# Designing a minibinder against a Pseudomonas syringae GNAT acetyltransferase

The target is a GNAT-family acetyltransferase from the Pseudomonas syringae group. Its site combines a β-strand available for backbone pairing with a neighboring helix that carries both hydrophobic and acidic side chains.

Target sequence: MLYRFQGRRQHVADFWMGVADGHHRQDIGDELLKELSATACRWMNVKRLELTVFVDNEPAIALYKKNGFFIEGTHRKFAYRDGEYIDAFSMAAVY

Starting binder, 64 residues: SSFASMTRSEIREAERALASDRAELVRSDKAYIYRFRGKDGDVFLFALDREDGTPLLVARLRLR

Structure prediction before any mutation:
């Protein structure tokens, strides 16, 4: 009995990115994402890089689109935040 | 406020990695970007301010 994909998804990674409050450097975010992508593709042999992002995070979504990520779907009521449910996009880059 | 805030646990993990020789400097253009492998095989990248070393961004990369 197996609840995970037994080697069928070894080419897939996901990531999460967080920022310190008050430090909104898009150019630094762009460099970090480029290095993260290079690490995944070259070091870990990843062909598909996935992420989840709240739908109202327009700067992050723009950064991801600039770096070859596409929206693949929407997770409705993905999380509870500040007294409200918020949707999230599923995004991916394929190499 | 455009990205998720770093958790205190993530900050502590970064500080421990940077205090050891486990972290590798991989880029230094706009920020100092360090990379290290966590205990569970996750890969972390940290962007530090070039002037004072303040953590600005963290990313966690995880194989599926």
């Amino acid at each position: 009995m197996l609840y995970r994909f037994q080697g069928r998804r070894q080419h897939v990674a996901d990531f999460w990115m967080g920022v310190a409050d008050g430090h909104h450097r898009q150019d630094i975010g762009d460099e970090l994402l480029k290095e993260l992508s290079a690490t995944a593709c070259r070091w870990m042999n990843v062909k598909r890089l996935e992420l989840t992002v709240f739908v109202d995070n327009e700067p992050a979504i723009a950064l991801y689109k600039k770096n070859g990520f596409f929206i693949e779907g929407t997770h409705r009521k993905f999380a509870y935040r500040d007294g409200e449910y918020i949707d999230a996009f599923s995004m991916a880059a394929v190499y | 406020s455009s990205f998720a805030s770093m958790t205190r646990s993530e900050i502590r993990e970064a500080e421990r990695a940077l205090a050891s020789d486990r972290a590798e400097l991989v880029r230094s253009d706009k920020a100092y970007i360090y990379r290290f492998r966590g205990k569970d095989g996750d890969v972390f990248l940290f962007a530090l301010d070039r002037e004072d070393g303040t953590p600005l961004l963290v990313a966690r990369l995880r194989l599926r």

All structures and changes in binding described here are computed, not measured.

In the starting model, binder strand 4 pairs with the target backbone from V12 to A20. Side chains from the binder's sheet face the target helix spanning D27 to M44, and its N-terminal loop lies near target V19 and N57. Each step mutates the incumbent, the best design so far, and is compared with it.

## Step 1: K30Y

K30Y, in the loop between binder strands 1 and 2, ranks lower. Like the lysine, the tyrosine rests against target E31 and hydrogen-bonds to it through the backbone. Binder A31 gains a bond to E31, while binder A4 loses its backbone bond to target V19. The local contacts do not explain the decline.

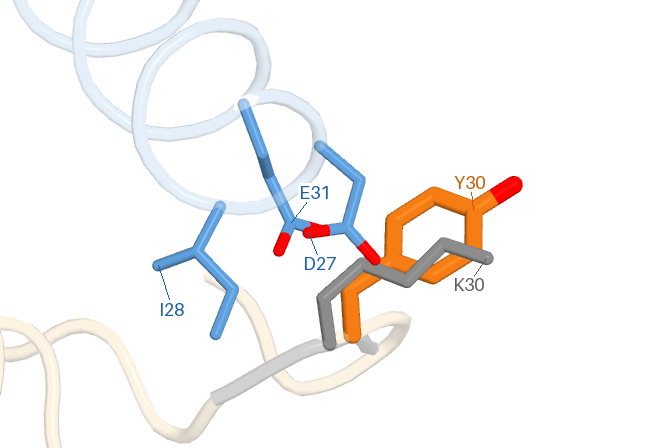
K30Y beside target D27, I28 and E31, with the old side chain gray, the new one orange and target residues blue. Only one of the repeated predictions is pictured each time, with dashes for its possible hydrogen bonds; a bond that most other predictions lack is treated as absent in the text.

## Step 2: L61I

L61I, on strand 4, leaves predicted binding essentially unchanged. Leucine touches target A40 and M44, and isoleucine adds L36 and T39. Elsewhere, binder A4 loses its bond to target V19, and binder E10 and V58 lose contact with target W16. The helix seems to accept either aliphatic shape, and the incumbent keeps leucine.

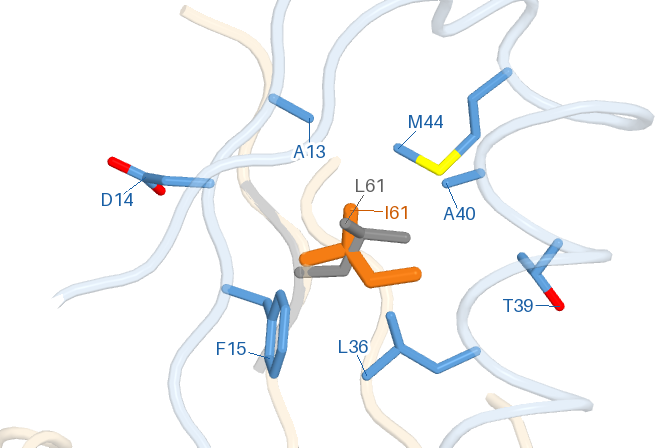
L61I with target L36, T39, A40 and M44.

## Step 3: S1A, A59E and L61N

S1A at the N-terminus, with A59E and L61N on strand 4, comes out far behind in the prediction. The variant cannot be placed reliably on the target. Binder S1 has no steady contact to lose, but A59 lies against target M17 and L61 against target A40 and M44. Burying polar groups there is plausibly costly, though the mutations are not separated.

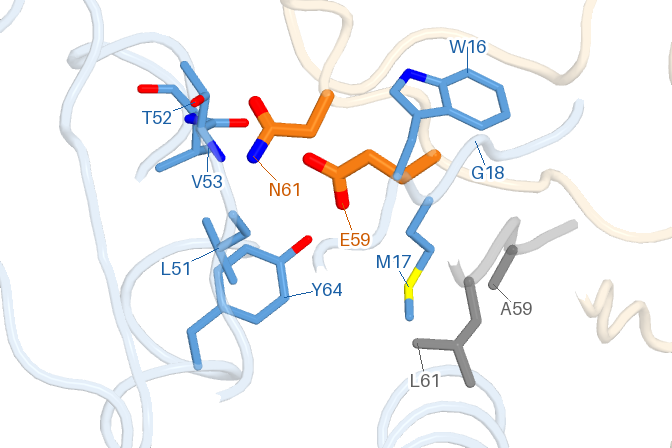
L61N and A59E laid onto the earlier design's pose, near target W16, M17 and G18.

## Step 4: M6Y, R27N and R62D

Predicted binding is reduced by M6Y in the N-terminal loop, R27N on strand 1 and R62D on strand 4. Binder residue 6 moves from target G18 to W16, and N27 replaces a salt bridge to target E35 with hydrogen bonds to E31 and E35. D62 keeps the backbone bond to target D14 but brings two carboxylates together, while binder R64 loses its pairing with target V12. Repulsion may loosen this end of the strand, but no single mutation can be blamed.

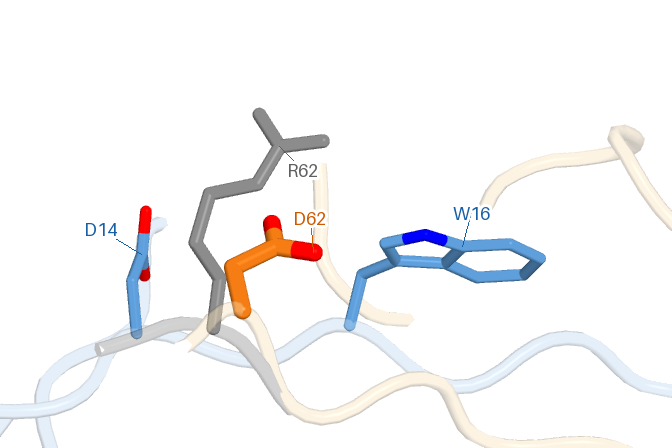
R62D with target D14 and W16.

## Step 5: L56Y

The calculation disfavors L56Y on strand 4. Tyrosine preserves leucine's backbone bond to target A20 and its contact with H23, and also reaches target R25 and I28. Binder D49 and R62 gain polar contacts too. These additions leave the decline unexplained; touching more of the target is not necessarily better.

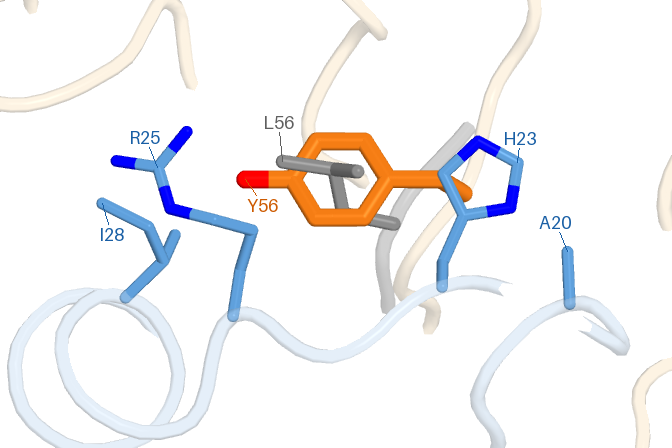
L56Y with target A20, H23, R25 and I28.

## Step 6: L45Y

L45Y, on strand 3, ranks about level and is not kept. The ring covers target L32, E35 and L36 as leucine does, and adds a hydrogen bond to T39. Binder R35 stops packing against that threonine, so the gain may amount to an exchange.

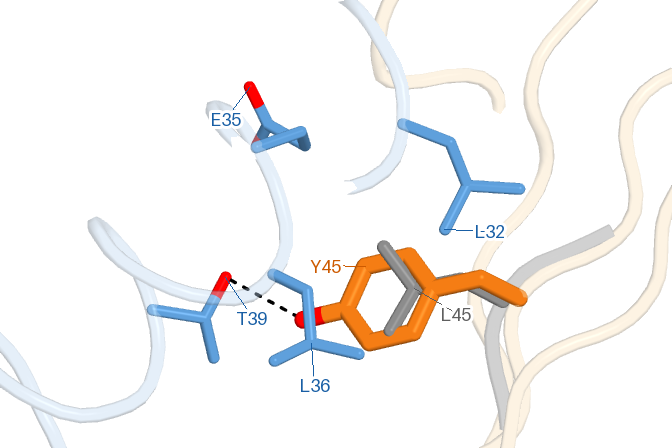
L45Y with target L32, E35, L36 and T39.

## Step 7: L61K

L61K ranks far lower. Where the strand 4 leucine sits against target A40 and M44, lysine yields no trustworthy complex. This mutation isolates position 61, and the likely problem is stripping water from a charged amine in nonpolar surroundings.

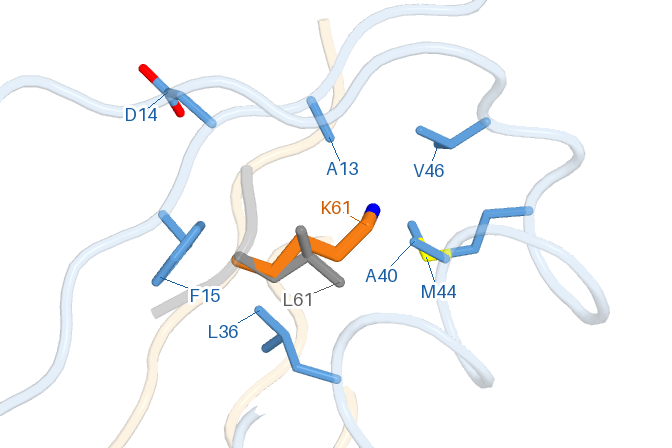
L61K with target F15, L36, A40 and M44.

## Step 8: R60M

R60M, also on strand 4, sharply reduces predicted binding. Methionine retains the backbone bond to target W16 and packs against that residue, but the binder shifts. Binder F3 loses target V19 and A60, binder A4 loses its bond to V19, and binder D29 approaches the like-charged target E35. The cost seems to lie in this wider rearrangement.

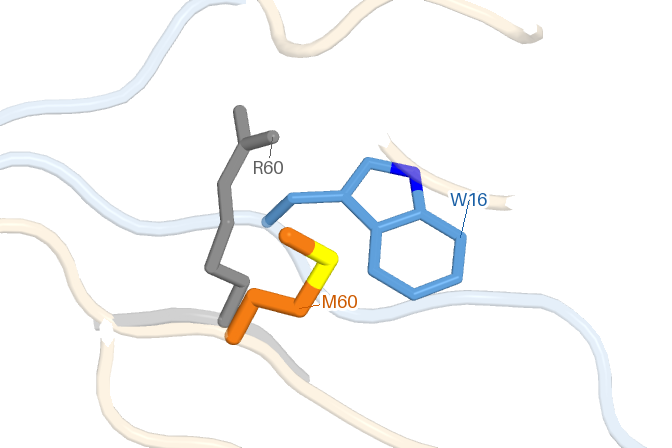
R60M beside target W16.

## Step 9: R27S

R27S, on strand 1, improves predicted binding and becomes the incumbent. Arginine's salt bridge to target E35 gives way to a serine hydrogen bond with target E31. The backbones of binder D29 and A31 now bond to E31 as well, and binder I33 gains contact with E35. The small side chain probably lets the loop close around the E31 carboxylate, which may be worth more than a salt bridge from a flexible arginine.

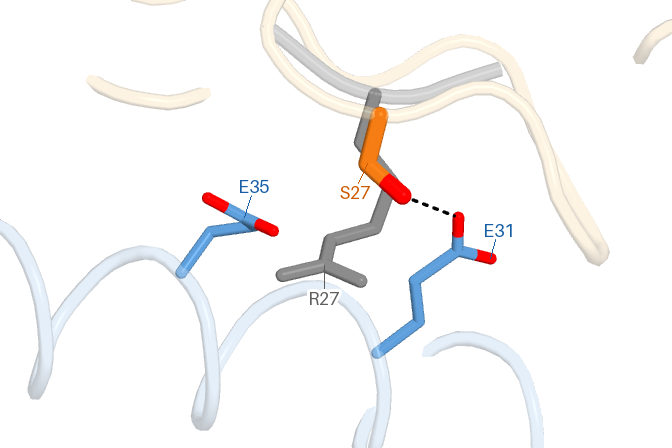
R27S with target E31 and E35.

## Step 10: R64Y

R64Y, at the binder's C-terminus, comes out about even with the new incumbent and is dropped. It removes a positive charge near target R9 but sacrifices salt bridges to target D14 and E50. Tyrosine instead leans on R9, hydrogen-bonds to E50 and keeps the backbone pairing with target V12. The gains and losses appear to cancel.

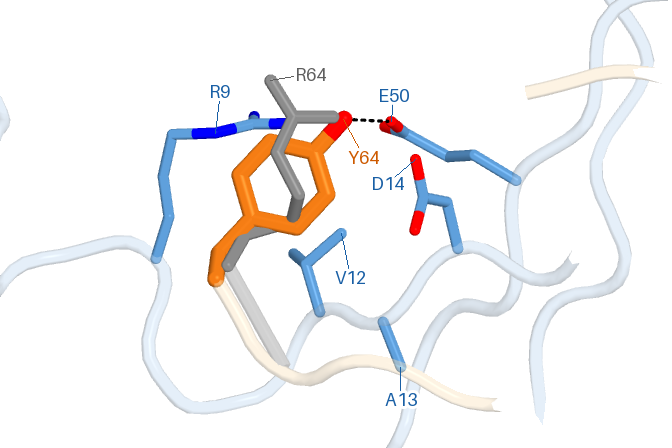
R64Y with target R9, V12, D14 and E50.

## Step 11: S28M, P55D and L61F

The loop mutations S28M and P55D, together with L61F on strand 4, are strongly disfavored by the calculation. No dependable binding mode emerges. In the incumbent, S28 and P55 only graze target E31 and A20, respectively, whereas L61 fits against target T39, A40 and M44. Phenylalanine may be too bulky there, although either loop mutation could also disturb the binder.

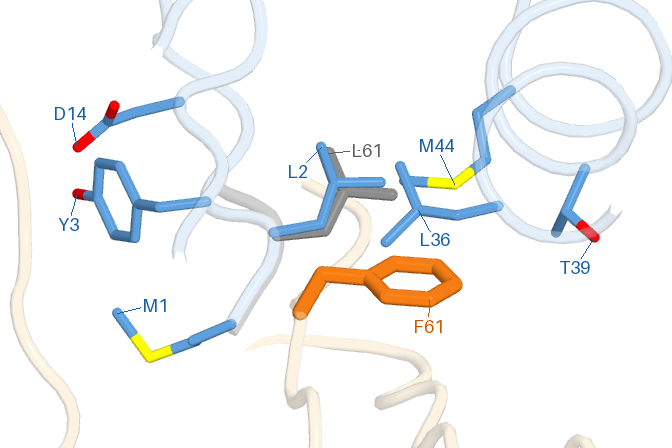
L61F with target L36, T39 and M44.

## Step 12: L57R

L57R, on strand 4, ranks about the same, so leucine stays. Leucine contacts target V19, I28 and L32; arginine lies along target M17, V19, G29 and L32 and bonds to the backbone of target R25. Its aliphatic stem may stand in for leucine while its charged tip finds a polar partner.

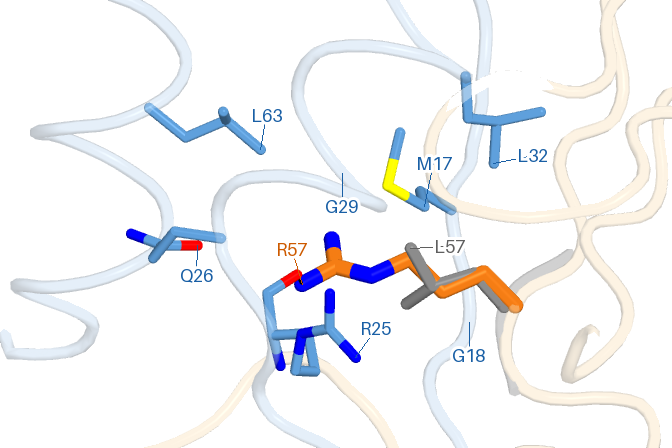
L57R with target M17, R25, G29 and L32.

## Step 13: K30Y, L61I and R64H

Combining K30Y, L61I and R64H leaves predicted binding about unchanged, and the incumbent stands. In the binder's loop, Y30 adds packing against target E31, and on strand 4, I61 trades target A40 for L36. The terminal H64 keeps the backbone bond to target V12 but loses arginine's salt bridges. Small opposing effects could be hidden here.

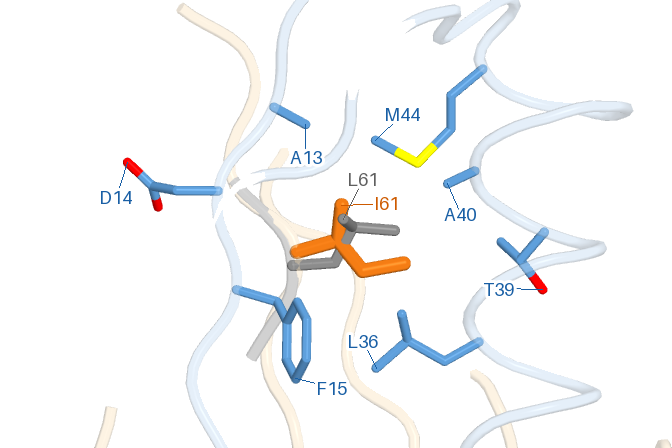
L61I with target L36, T39, A40 and M44.

## Step 14: S2D

The calculation is indifferent to S2D in the N-terminal loop, and serine is retained. The backbone bond to target N57 disappears, and aspartate only brushes nearby target residues such as M17, F54 and Y64. Binder F3 gains contact with M17, perhaps compensating.

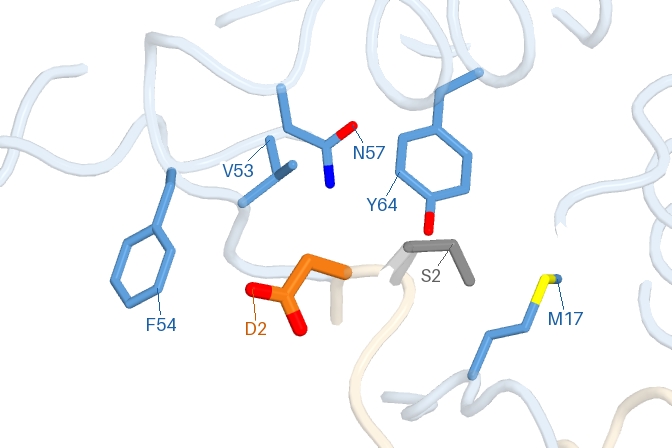
S2D with the old binder laid onto the new pose, near target M17, F54, N57 and Y64.

## Step 15: F3A, A4R and L61I

F3A and A4R in the N-terminal loop, with L61I on strand 4, come out ahead in the prediction, and all three enter the incumbent. Binder residue 3 gives up packing against target V19, A60 and L63 for backbone bonds to target M17 and N57. R4 keeps the bond to target V19, adds one to M17 and lies against W16. Binder S2 now bonds to the backbones of target M17 and T52, while I61 again exchanges target A40 for L36.

Removing the phenyl ring may let the loop settle closer to the target backbone. L61I is neutral alone in step 2, which hints at the N-terminal pair, but the gain can only be assigned to the combination.

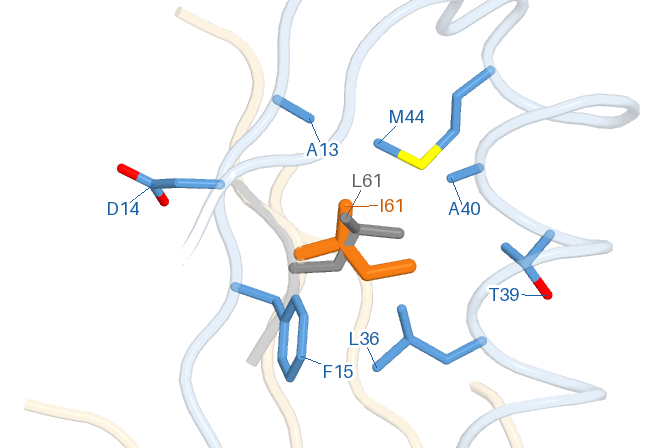
L61I near target F15, L36, T39 and M44.

## Step 16: L63F

L63F, near the end of strand 4, ranks alongside the incumbent and is not adopted. Phenylalanine keeps leucine's contact with target M44 and extends to target V46. There appears to be room for a ring here, with little reward for filling it.

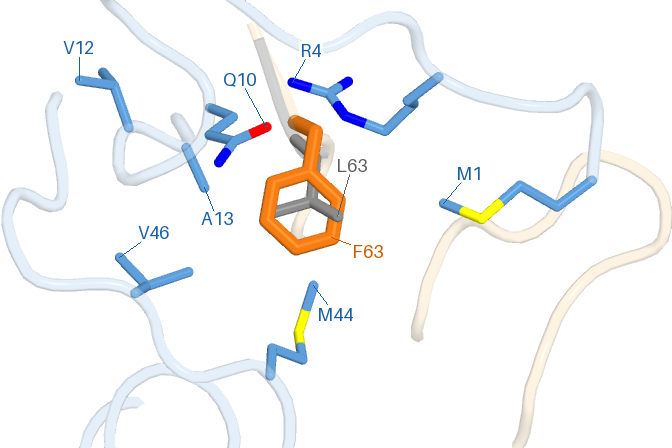
L63F with target V12, A13, M44 and V46.

## Step 17: K30Y

On this incumbent, K30Y makes no appreciable difference to predicted binding, and lysine remains. Tyrosine keeps the contact with target D27 and the backbone bond to E31, and adds packing against I28 and E31. Meanwhile binder S2 loses its bond to target M17 and its packing against target Y64. The ring brings no advantage in any background tried.

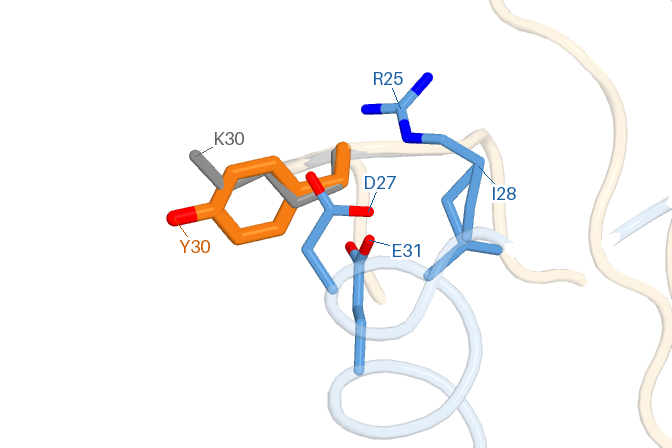
K30Y with target R25, D27, I28 and E31.

## Step 18: S27R

S27R, which returns arginine to strand 1, ranks lower. The salt bridge to target E35 comes back, but the hydrogen bonds to target E31 from the serine and from the backbones of binder D29 and A31 vanish. This mirrors step 9 and supports the idea that the network around E31 matters more than the salt bridge.

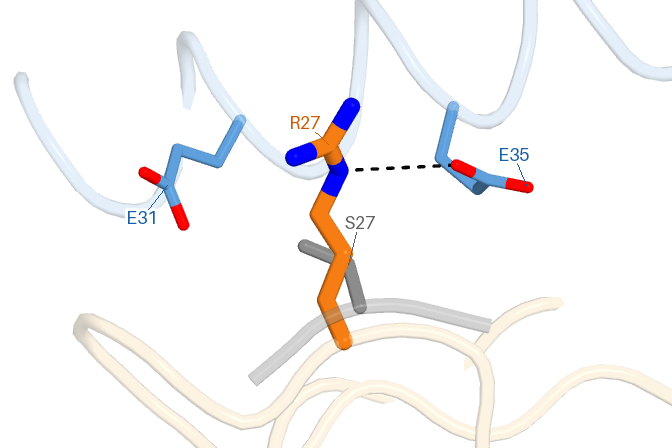
S27R with target E31 and E35.

## The final design: F3A, A4R, R27S and L61I

The best design is the one from step 15. It ranks far higher than the start, and its interface is predicted with confidence.

Final sequence: SSARSMTRSEIREAERALASDRAELVSSDKAYIYRFRGKDGDVFLFALDREDGTPLLVARIRLR

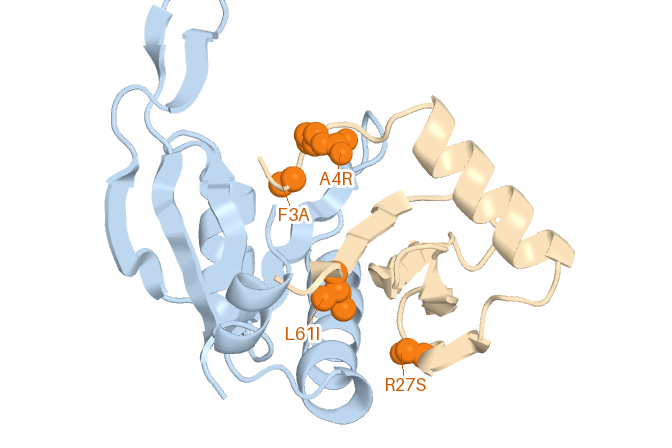
The whole final complex, with the target pale blue, the binder pale orange and side chains that differ from the start as orange spheres.

## What this target wants from a binder

The predictions favor an interface built on backbone pairing, with binder positions 56, 58, 60, 62 and 64 bonded to target A20, G18, W16, D14 and V12. Between them, binder L57, A59, I61 and L63 cover nonpolar surface, helped by I33 and L45 against the target helix. Position 61 suits leucine or isoleucine. Positions 45 and 63 tolerate an aromatic ring, and 57 even arginine, without predicted gain.

Around this core, the calculation prefers serine at binder position 27, with the following loop bonded to target E31. It also favors an N-terminal loop that hydrogen-bonds to the backbone of target M17, V19 and T52, as in the design carrying A3 and R4.

The predictions argue against lysine at binder position 61, methionine in place of R60, tyrosine at 56 and arginine at 27. Acidic residues at 59 and 62, and asparagine or phenylalanine at 61, are also suspect, though they appear only alongside other mutations.